# A nanobody on the strands of a DUF3558 protein

The nanobody covers a surface of β-strands and neighboring loops on a DUF3558 domain-containing protein from Pseudonocardiaceae, where hydrophobic side chains lie among polar and charged ones.

Target sequence: MLTSAERSTAGLTSVGEPKAIGSARTCDWTEPGTFGLAISVDESKGLADLRTEKKTARQVKVGAREALKVADPKADDGTCAVLLGAGESASVQIDVSNTNFTGTEAACARADKVAGLVEPKLP

Starting nanobody: QVQLQESGGGLVQPGGSLRLSCAASGDIFGINAVGWYRQAPGHQRELVAVKIGLVLLIYTESVKGRFTISRDNARKMVYLQMNSLKPEDTAVYYCNARRLFRREDDPGDYEYWGQGTQVTVSS

Predicted structure:
């Protein structure tokens, strides 16, 4: 899902492990003592099909592409997701979780960086 | 290491509702997918609902619109709200958690199951 150069840019030192979970395909990485990253592709659920809470979700752009960012900076729980549409019926979800369950702003910065690497690969 | 304990099963009439709860104990870092599976006598265990990351929800077709999965990380809980129950929903329901990330030197597993809670829908 990411090339070696892209993994280095995202701060990853390992090759991701692909898994299937229902209709989604997920690749994940762990940086010991720092964060975990997952990228999930679902070819049966477009961006409009994903359920988010208005309180924690806001519209953003990744390049020219419409996207959603899901985070709760007030809770500061160290998690952040960026959601990208891949056509009308498919989506990509990028999740970052910090190992100490704090630092949501840093988790979002990493999610943004990974989204920038993923977005050009989408139709 | 994570342990999962279900509760909330029972006997209910068709059209009724139940809310299943799943309490997690232990270190939930890297638990990126939580879900409910069910098994009726003589059948294989089947996916009912899975939540991947912050927003991706996957339901088996027969429960769409009737069941809702949710997760509360602060309380380490996973829920399944089951409405408009039918006799064919009768099964043992299992909580499942999948660890997509783990800390360096973490001896825990990547998948955990609860012991199950019986749901019986009878006319």
């Amino acid at each position: 899902m990411l090339t070696s150069a892209e993994r280095s840019t995202a701060g990853l030192t390992s090759v991701g492990e692909p898994k299937a979970i229902g209709s989604a395909r997920t690749c994940d990485w762990t940086e010991p003592g720092t964060f975990g990253l997952a990228i999930s592709v679902d070819e049966s659920k477009g961006l409009a099909d994903l359920r988010t809470e208005k309180k924690t979700a806001r519209q953003v752009k990744v390049g020219a592409r419409e996207a959603l960012k899901v985070a709760d900076p007030k809770a500061d729980d160290g998690t952040c997701a960026v959601l990208l549409g891949a056509g009308e019926s498919a989506s990509v979800q990028i999740d970052v979780s910090n190992t100490n369950f704090t630092g949501t702003e840093a988790a979002c910065a990493r999610a943004d960086k990974v989204a920038g690497l993923v977005e050009p690969k989408l139709p | 290491q994570v342990q999962l304990q279900e509760s909330g099963g029972g006997l209910v009439q068709p059209g009724g509702s139940l809310r299943l709860s799943c309490a997690a104990s232990g270190d939930i870092f890297g638990i990126n997918a939580v879900g409910w599976y069910r098994q009726a006598p003589g059948h294989q265990r089947e996916l009912v609902a899975v939540k991947i990351g912050l927003v991706l929800l996957i339901y088996t077709e027969s429960v769409k619109g009737r069941f809702t999965i949710s997760r509360d990380n602060a309380r380490k809980m996973v829920y399944l709200q089951m409405n408009s129950l039918k006799p064919e929903d009768t099964a043992v329901y299992y909580c499942n958690a999948r660890r997509l990330f783990r800390r360096e030197d973490d001896p825990g597993d990547y998948e955990y199951w609860g012991q199950g809670t019986q749901v019986t829908v009878s006319s």

All structures and binding effects here are inferred by computation, not measured. Numbering is sequential along each chain, without an antibody scheme. Each mutant is built on and compared with the reference, the best design so far.

## The binding loops and the strand surface

The predicted outcome of N32D and A33G in CDR1, with L54I in CDR2, is a loss of binding. Binder Asn32 and Ala33 only graze the target, whereas Leu54 rests against target Val70, Cys80 and Ala81. The mutant cannot be placed reliably, and the effects of added charge, backbone flexibility and altered branching cannot be separated.

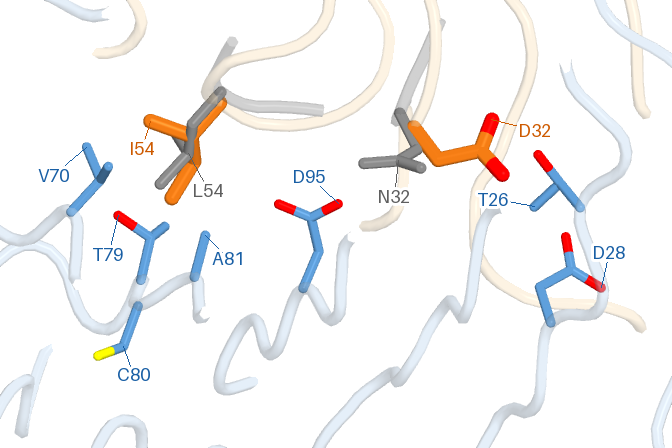
L54I and N32D near target Val70, Cys80 and Asp28, with old side chains gray, new ones orange and target residues blue. Each close-up shows one of several predicted models, with close polar atoms joined by dashes; only those that persist from model to model count as bonds in the text.

L100G, in CDR3, is computed to be unfavorable. The leucine lies against target Lys19, Ile21 and Asp28, and without it no convincing binding mode emerges. In this reference, nothing may be able to make up for the missing side chain.

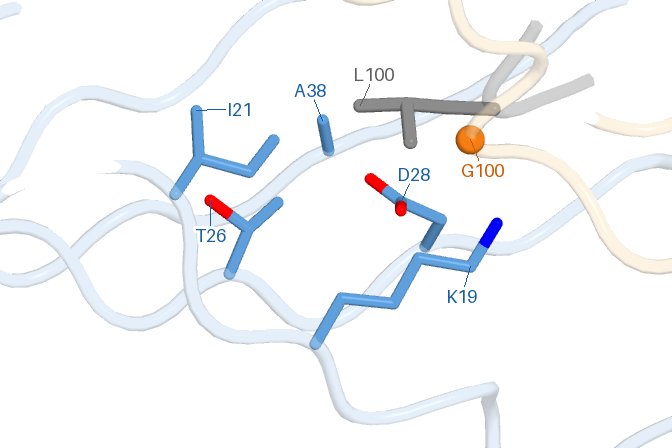
L100G beside target Lys19, Ile21 and Asp28.

Computationally, the binder carrying F101Y in CDR3 binds less well than the reference. Its phenylalanine fits against target Asp28, Thr30, Gly36, Leu37 and Ala38, while the mutant's placement is uncertain. Tyrosine adds only a hydroxyl, which may lack room or a hydrogen-bond partner.

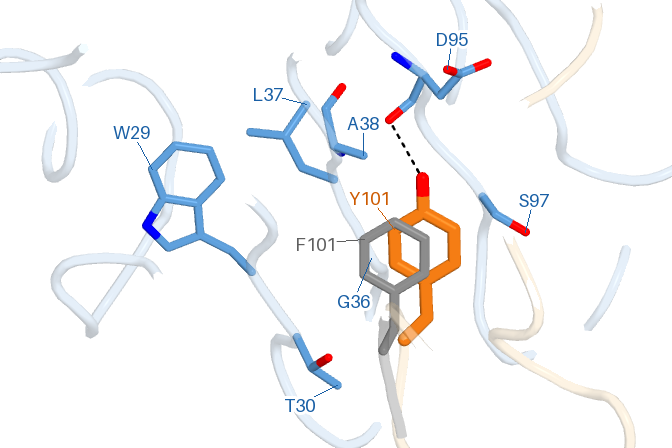
F101Y beside target Thr30, Gly36, Leu37 and Ala38.

With L56R in CDR2 and R99L in CDR3, predicted engagement fades. Binder Leu56 touches target Asp42 and Lys45, and binder Arg99 has no stable partner. Arginine at 56 could pair with the aspartate but might be repelled by the lysine; without a dependable model of the mutant, neither mutation can be singled out.

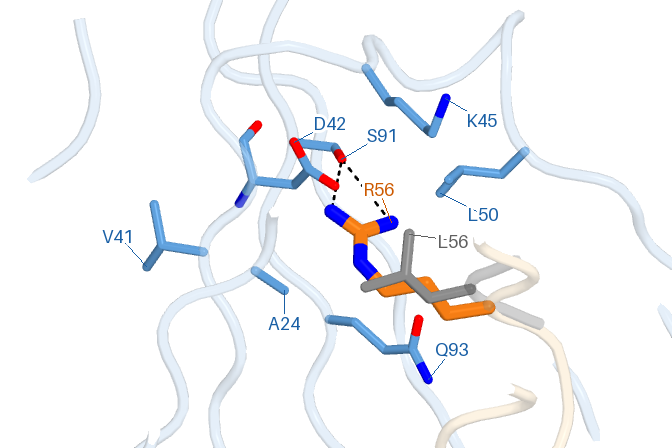
L56R near target Asp42, Lys45 and Gln93.

The modelled complex bearing L56M, with R102S in CDR3, is likely tighter than the reference. Binder Met56 keeps the backbone hydrogen bond to target Gln93 and now fits against Ser40 and Gln93 as well as Asp42, perhaps because its unbranched chain adapts more easily. Binder Ser102 preserves the backbone bond to target Thr30, and CDR1 gains contact with target Ser97 and Ile21. Both mutations enter the reference.

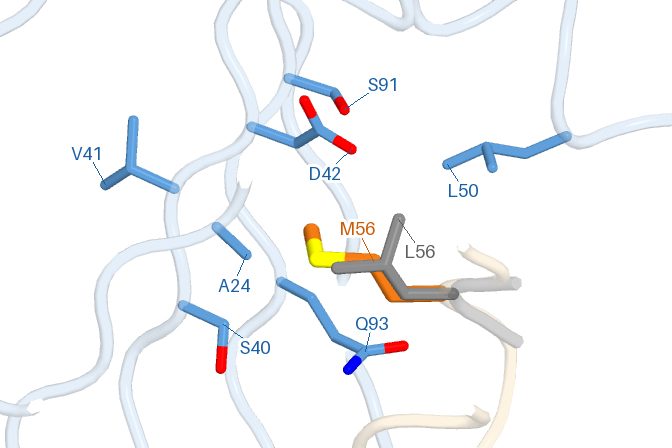
L56M among target Ser40, Asp42 and Gln93.

## The rim formed by the target's loops

Once R103S, E104P and D109E are made in CDR3, binding is expected to decrease. Serine loses the hydrogen bond from binder Arg103 to the backbone of target Thr99, and proline gives up light contact with target Thr30 and Pro32. Binder Glu109 still meets target Lys19, so the cost may lie at 103 and 104.

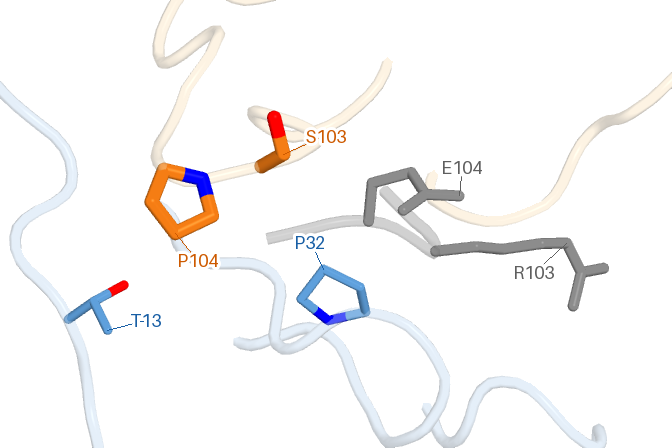
R103S and E104P near target Thr13 and Pro32, with the old binder laid onto the new pose.

The predicted outcome of F29G in CDR1 is a large loss. The ring nestles against target Ser97, Asn98, Thr99 and Phe101, and removing it leaves no trustworthy placement. This single mutation suggests that the side chain is an anchor.

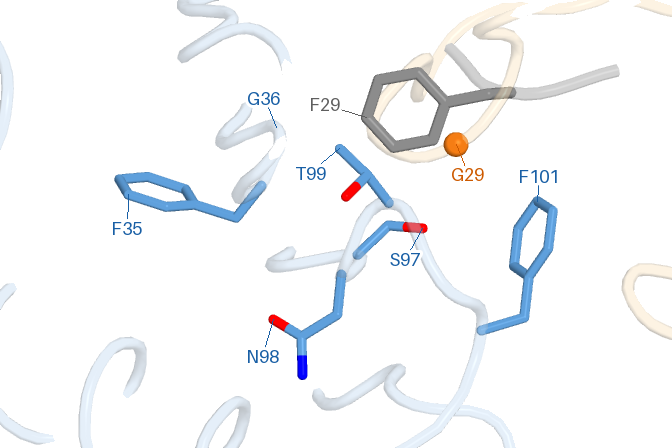
F29G beside target Ser97, Asn98, Thr99 and Phe101.

## CDR2 along the strands

L54I with L57S is computed to be unfavorable. Binder Ile54 retains the leucine's partners, but Ser57 loses the backbone hydrogen bond to target Lys45, and binder Arg98 leaves target Ile21. Serine has the same backbone atoms as leucine, so the lost bond may reflect a shift of the loop.

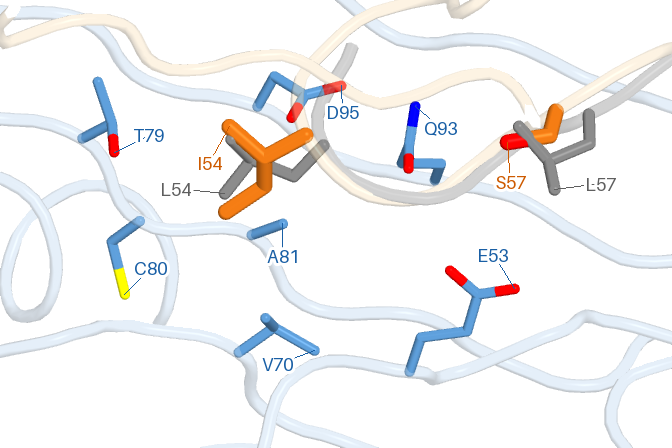
L54I and L57S with target Glu53, Val70, Cys80 and Asp95.

Computationally, the binder carrying L57Y, I58A and D109Q binds far less well than the reference. These positions originally meet target Lys45, Gly22 with Ala24, and Lys19, respectively. Shortening the isoleucine and removing a negative charge near lysine are plausible costs, but the mutant's position is too uncertain to tell.

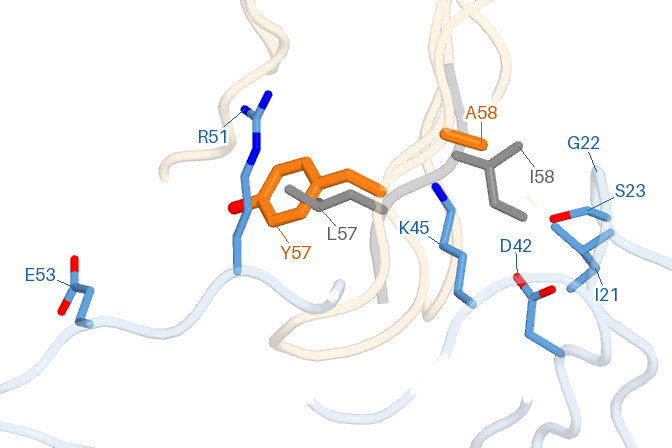
I58A and L57Y near target Gly22, Lys45 and Arg51.

## CDR1 and CDR3 around target Lys19 and Ile21

With R98Y and L100H in CDR3, predicted engagement remains about steady. Binder position 98 moves from target Ile21 to Lys19, and His100 hydrogen-bonds to the backbone of target Glu17 and Asp28. The nanobody shifts, losing contacts with target Ile21, Val70 and Gly36. New polar bonds may offset lost packing, and the reference stays.

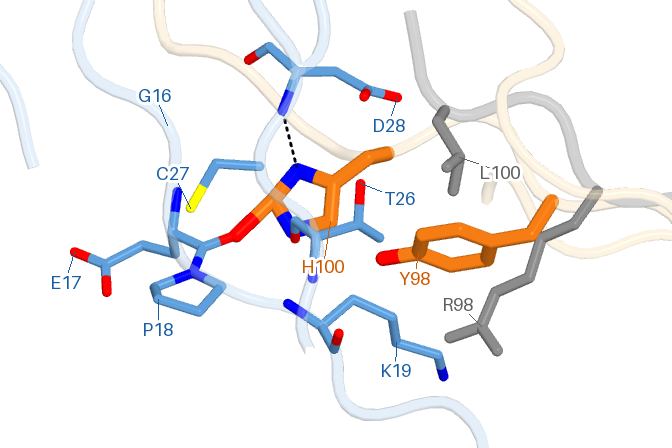
L100H and R98Y beside target Glu17, Lys19 and Asp28.

The modelled complex bearing A33I, L57T and L100G is likely tighter than the reference. Binder Ile33 offers target Ile21 a larger hydrophobic side chain, Thr57 keeps the bond to target Lys45, and the Gly100 backbone bonds to target Thr30. Binder Phe29 moves toward target Thr30 and Thr34, while binder Ile28 takes over contact with target Phe101.

L100G alone is unfavorable in the starting design, so context matters: isoleucine at 33 may supply packing that the leucine once provided. All three mutations are carried forward.

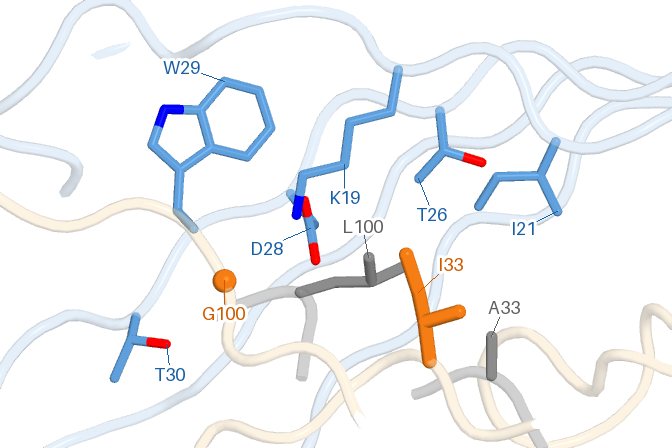
L100G and A33I near target Ile21, Asp28 and Thr30.

Once F29S, R98L and G100W are made, binding is expected to decrease sharply. Binder Phe29 spreads over target Thr30, Pro32, Thr34, Phe35, Asn98 and Thr99, whereas serine reaches only target Phe101. Binder Leu98 meets target Lys19 and Trp100 keeps its backbone bond, but CDR1 loses hydrogen bonds to target Asp28 and Thr30. The missing ring echoes F29G, although the bulky tryptophan may contribute.

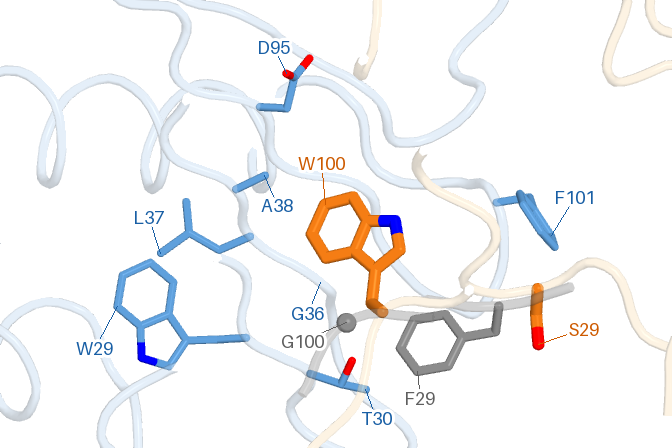
F29S and G100W near target Thr30, Gly36 and Phe101.

The predicted outcome of R98K is an improvement. Arginine only brushes target Lys19, while lysine settles against it. Both are positive, so the gain probably reflects shape: a slimmer chain can lay its methylenes along the target lysine while the charged tips stay apart. This mutant becomes the reference.

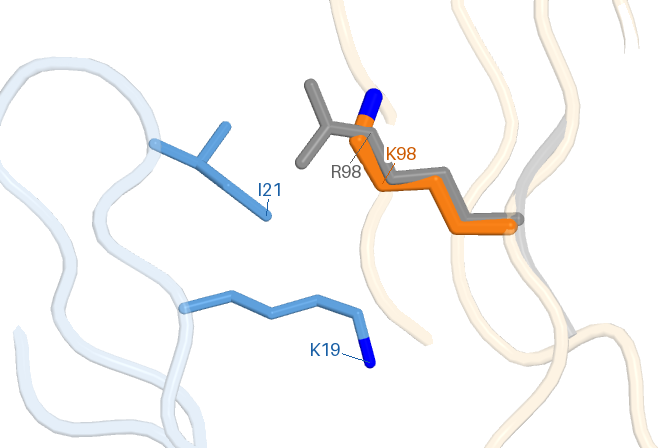
R98K beside target Lys19 and Ile21.

I28P with I33T, both in CDR1, is computed to be strongly unfavorable. Proline loses contact with target Phe101, and threonine keeps target Ile21 but no longer reaches Thr26. Neighboring binder Phe29 and Asn32 lose interactions too, suggesting that a constrained backbone, a smaller polar side chain, or both unsettle the loop.

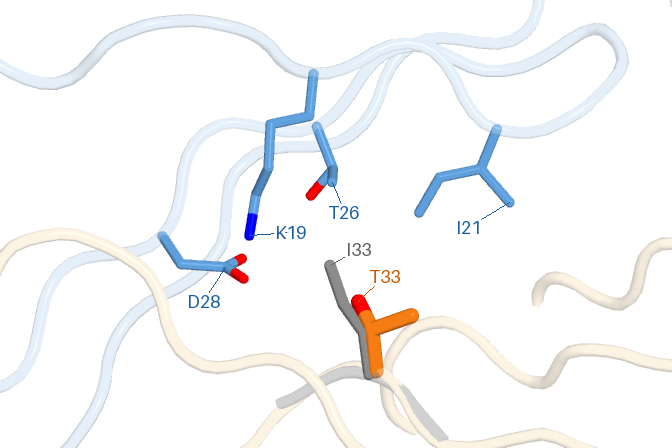
I33T near target Ile21 and Thr26.

## The CDR2 patch and the flanks of CDR3

Computationally, the binder carrying M56I, T57L and I58G binds far less well than the reference. Binder Met56 contacts target Ser40, Asp42 and Gln93, and Ile58 covers target Ile21 and Ala24; the mutant has no reliable placement. Leucine at 57 supports the bond to target Lys45 in earlier references, so branching at 56 and side-chain loss at 58 are likelier causes.

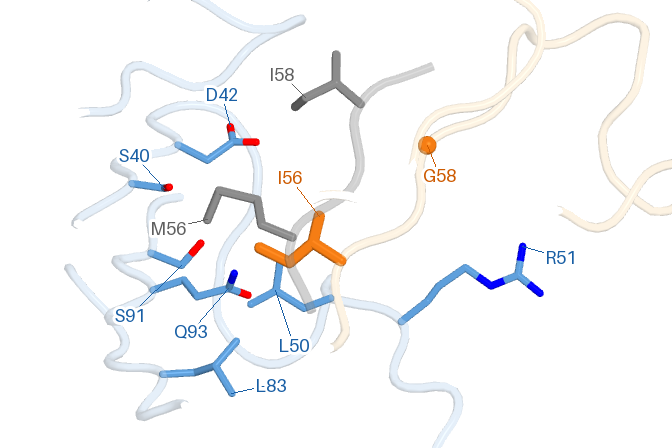
M56I and I58G with target Ser40, Asp42 and Gln93.

With L54T and S102T, predicted engagement fades markedly. Binder Thr54 gains a hydrogen bond to target Asp95 but gives up Val70, Cys80 and Ala81, while binder Thr102 loses target Pro32. The backbone bond from binder Val55 to target Gln93 also disappears. New hydrogen bonding apparently fails to repay these losses.

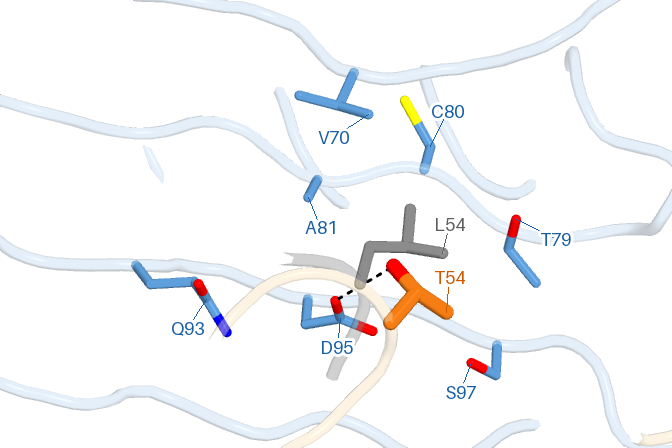
L54T among target Val70, Thr79, Ala81 and Asp95.

The modelled complex bearing T57I, with Y110W in CDR3, is likely about as tight as the reference. Binder Ile57 keeps the backbone bond to target Lys45, and position 110 trades a glancing touch of target Glu17 for contact with Lys19. That contact brings no evident gain, and neither mutation is kept.

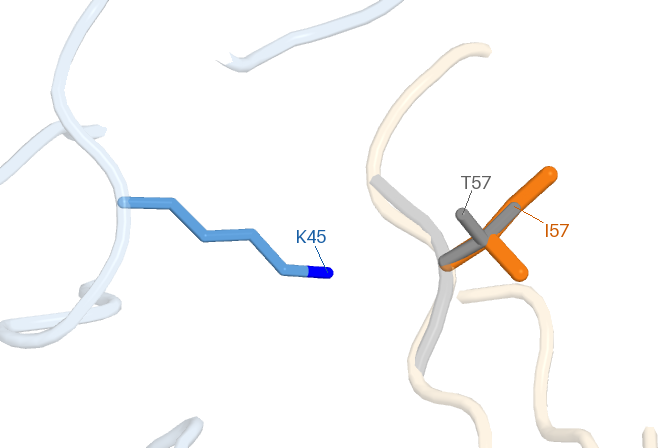
T57I beside target Lys45.

## The whole interface

The best design carries A33I, L56M, L57T, R98K, L100G and R102S. It is predicted to bind far better than the start, with a confidently modelled interface.

Final nanobody: QVQLQESGGGLVQPGGSLRLSCAASGDIFGINIVGWYRQAPGHQRELVAVKIGLVMTIYTESVKGRFTISRDNARKMVYLQMNSLKPEDTAVYYCNAKRGFSREDDPGDYEYWGQGTQVTVSS

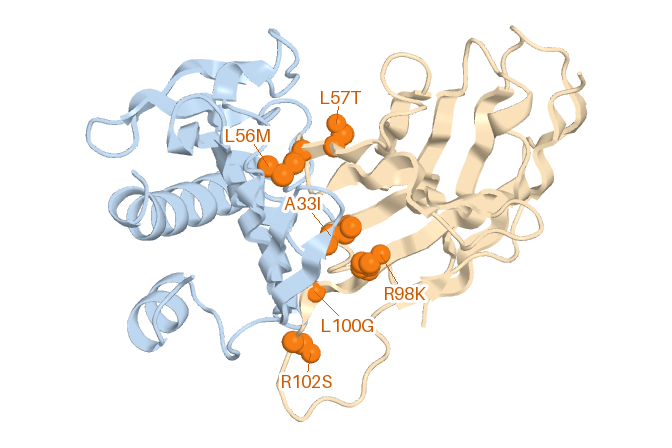
The final complex, with the target pale blue, the binder pale orange and side chains that differ from the start as orange spheres.

In CDR1, the predictions favor an aromatic Phe29 against the target's rim, with hydrophobic Ile28 on target Phe101 and Ile33 on target Ile21. Binder Asn32 supplies hydrogen bonding to target Asp28.

In CDR2, they favor Leu54 on the hydrophobic patch around target Val70, flexible Met56 beside target Gln93, and Ile58 over target Ile21 and Ala24. Position 57 appears to accept leucine, threonine or isoleucine, each seen with the backbone bond to target Lys45 intact.

In CDR3, they favor Lys98 along target Lys19, and small Gly100 and Ser102 flanking binder Phe101, whose backbone pairs with target Asp28 and Thr30. The small residues are supported only alongside their companion mutations.

The predictions argue against removing the ring at binder position 29 or, at least in the starting design, adding a hydroxyl at 101. With less certainty, because those mutations come in combinations, they also disfavor proline at 28, β-branched residues at 54 and a shortened side chain at 58.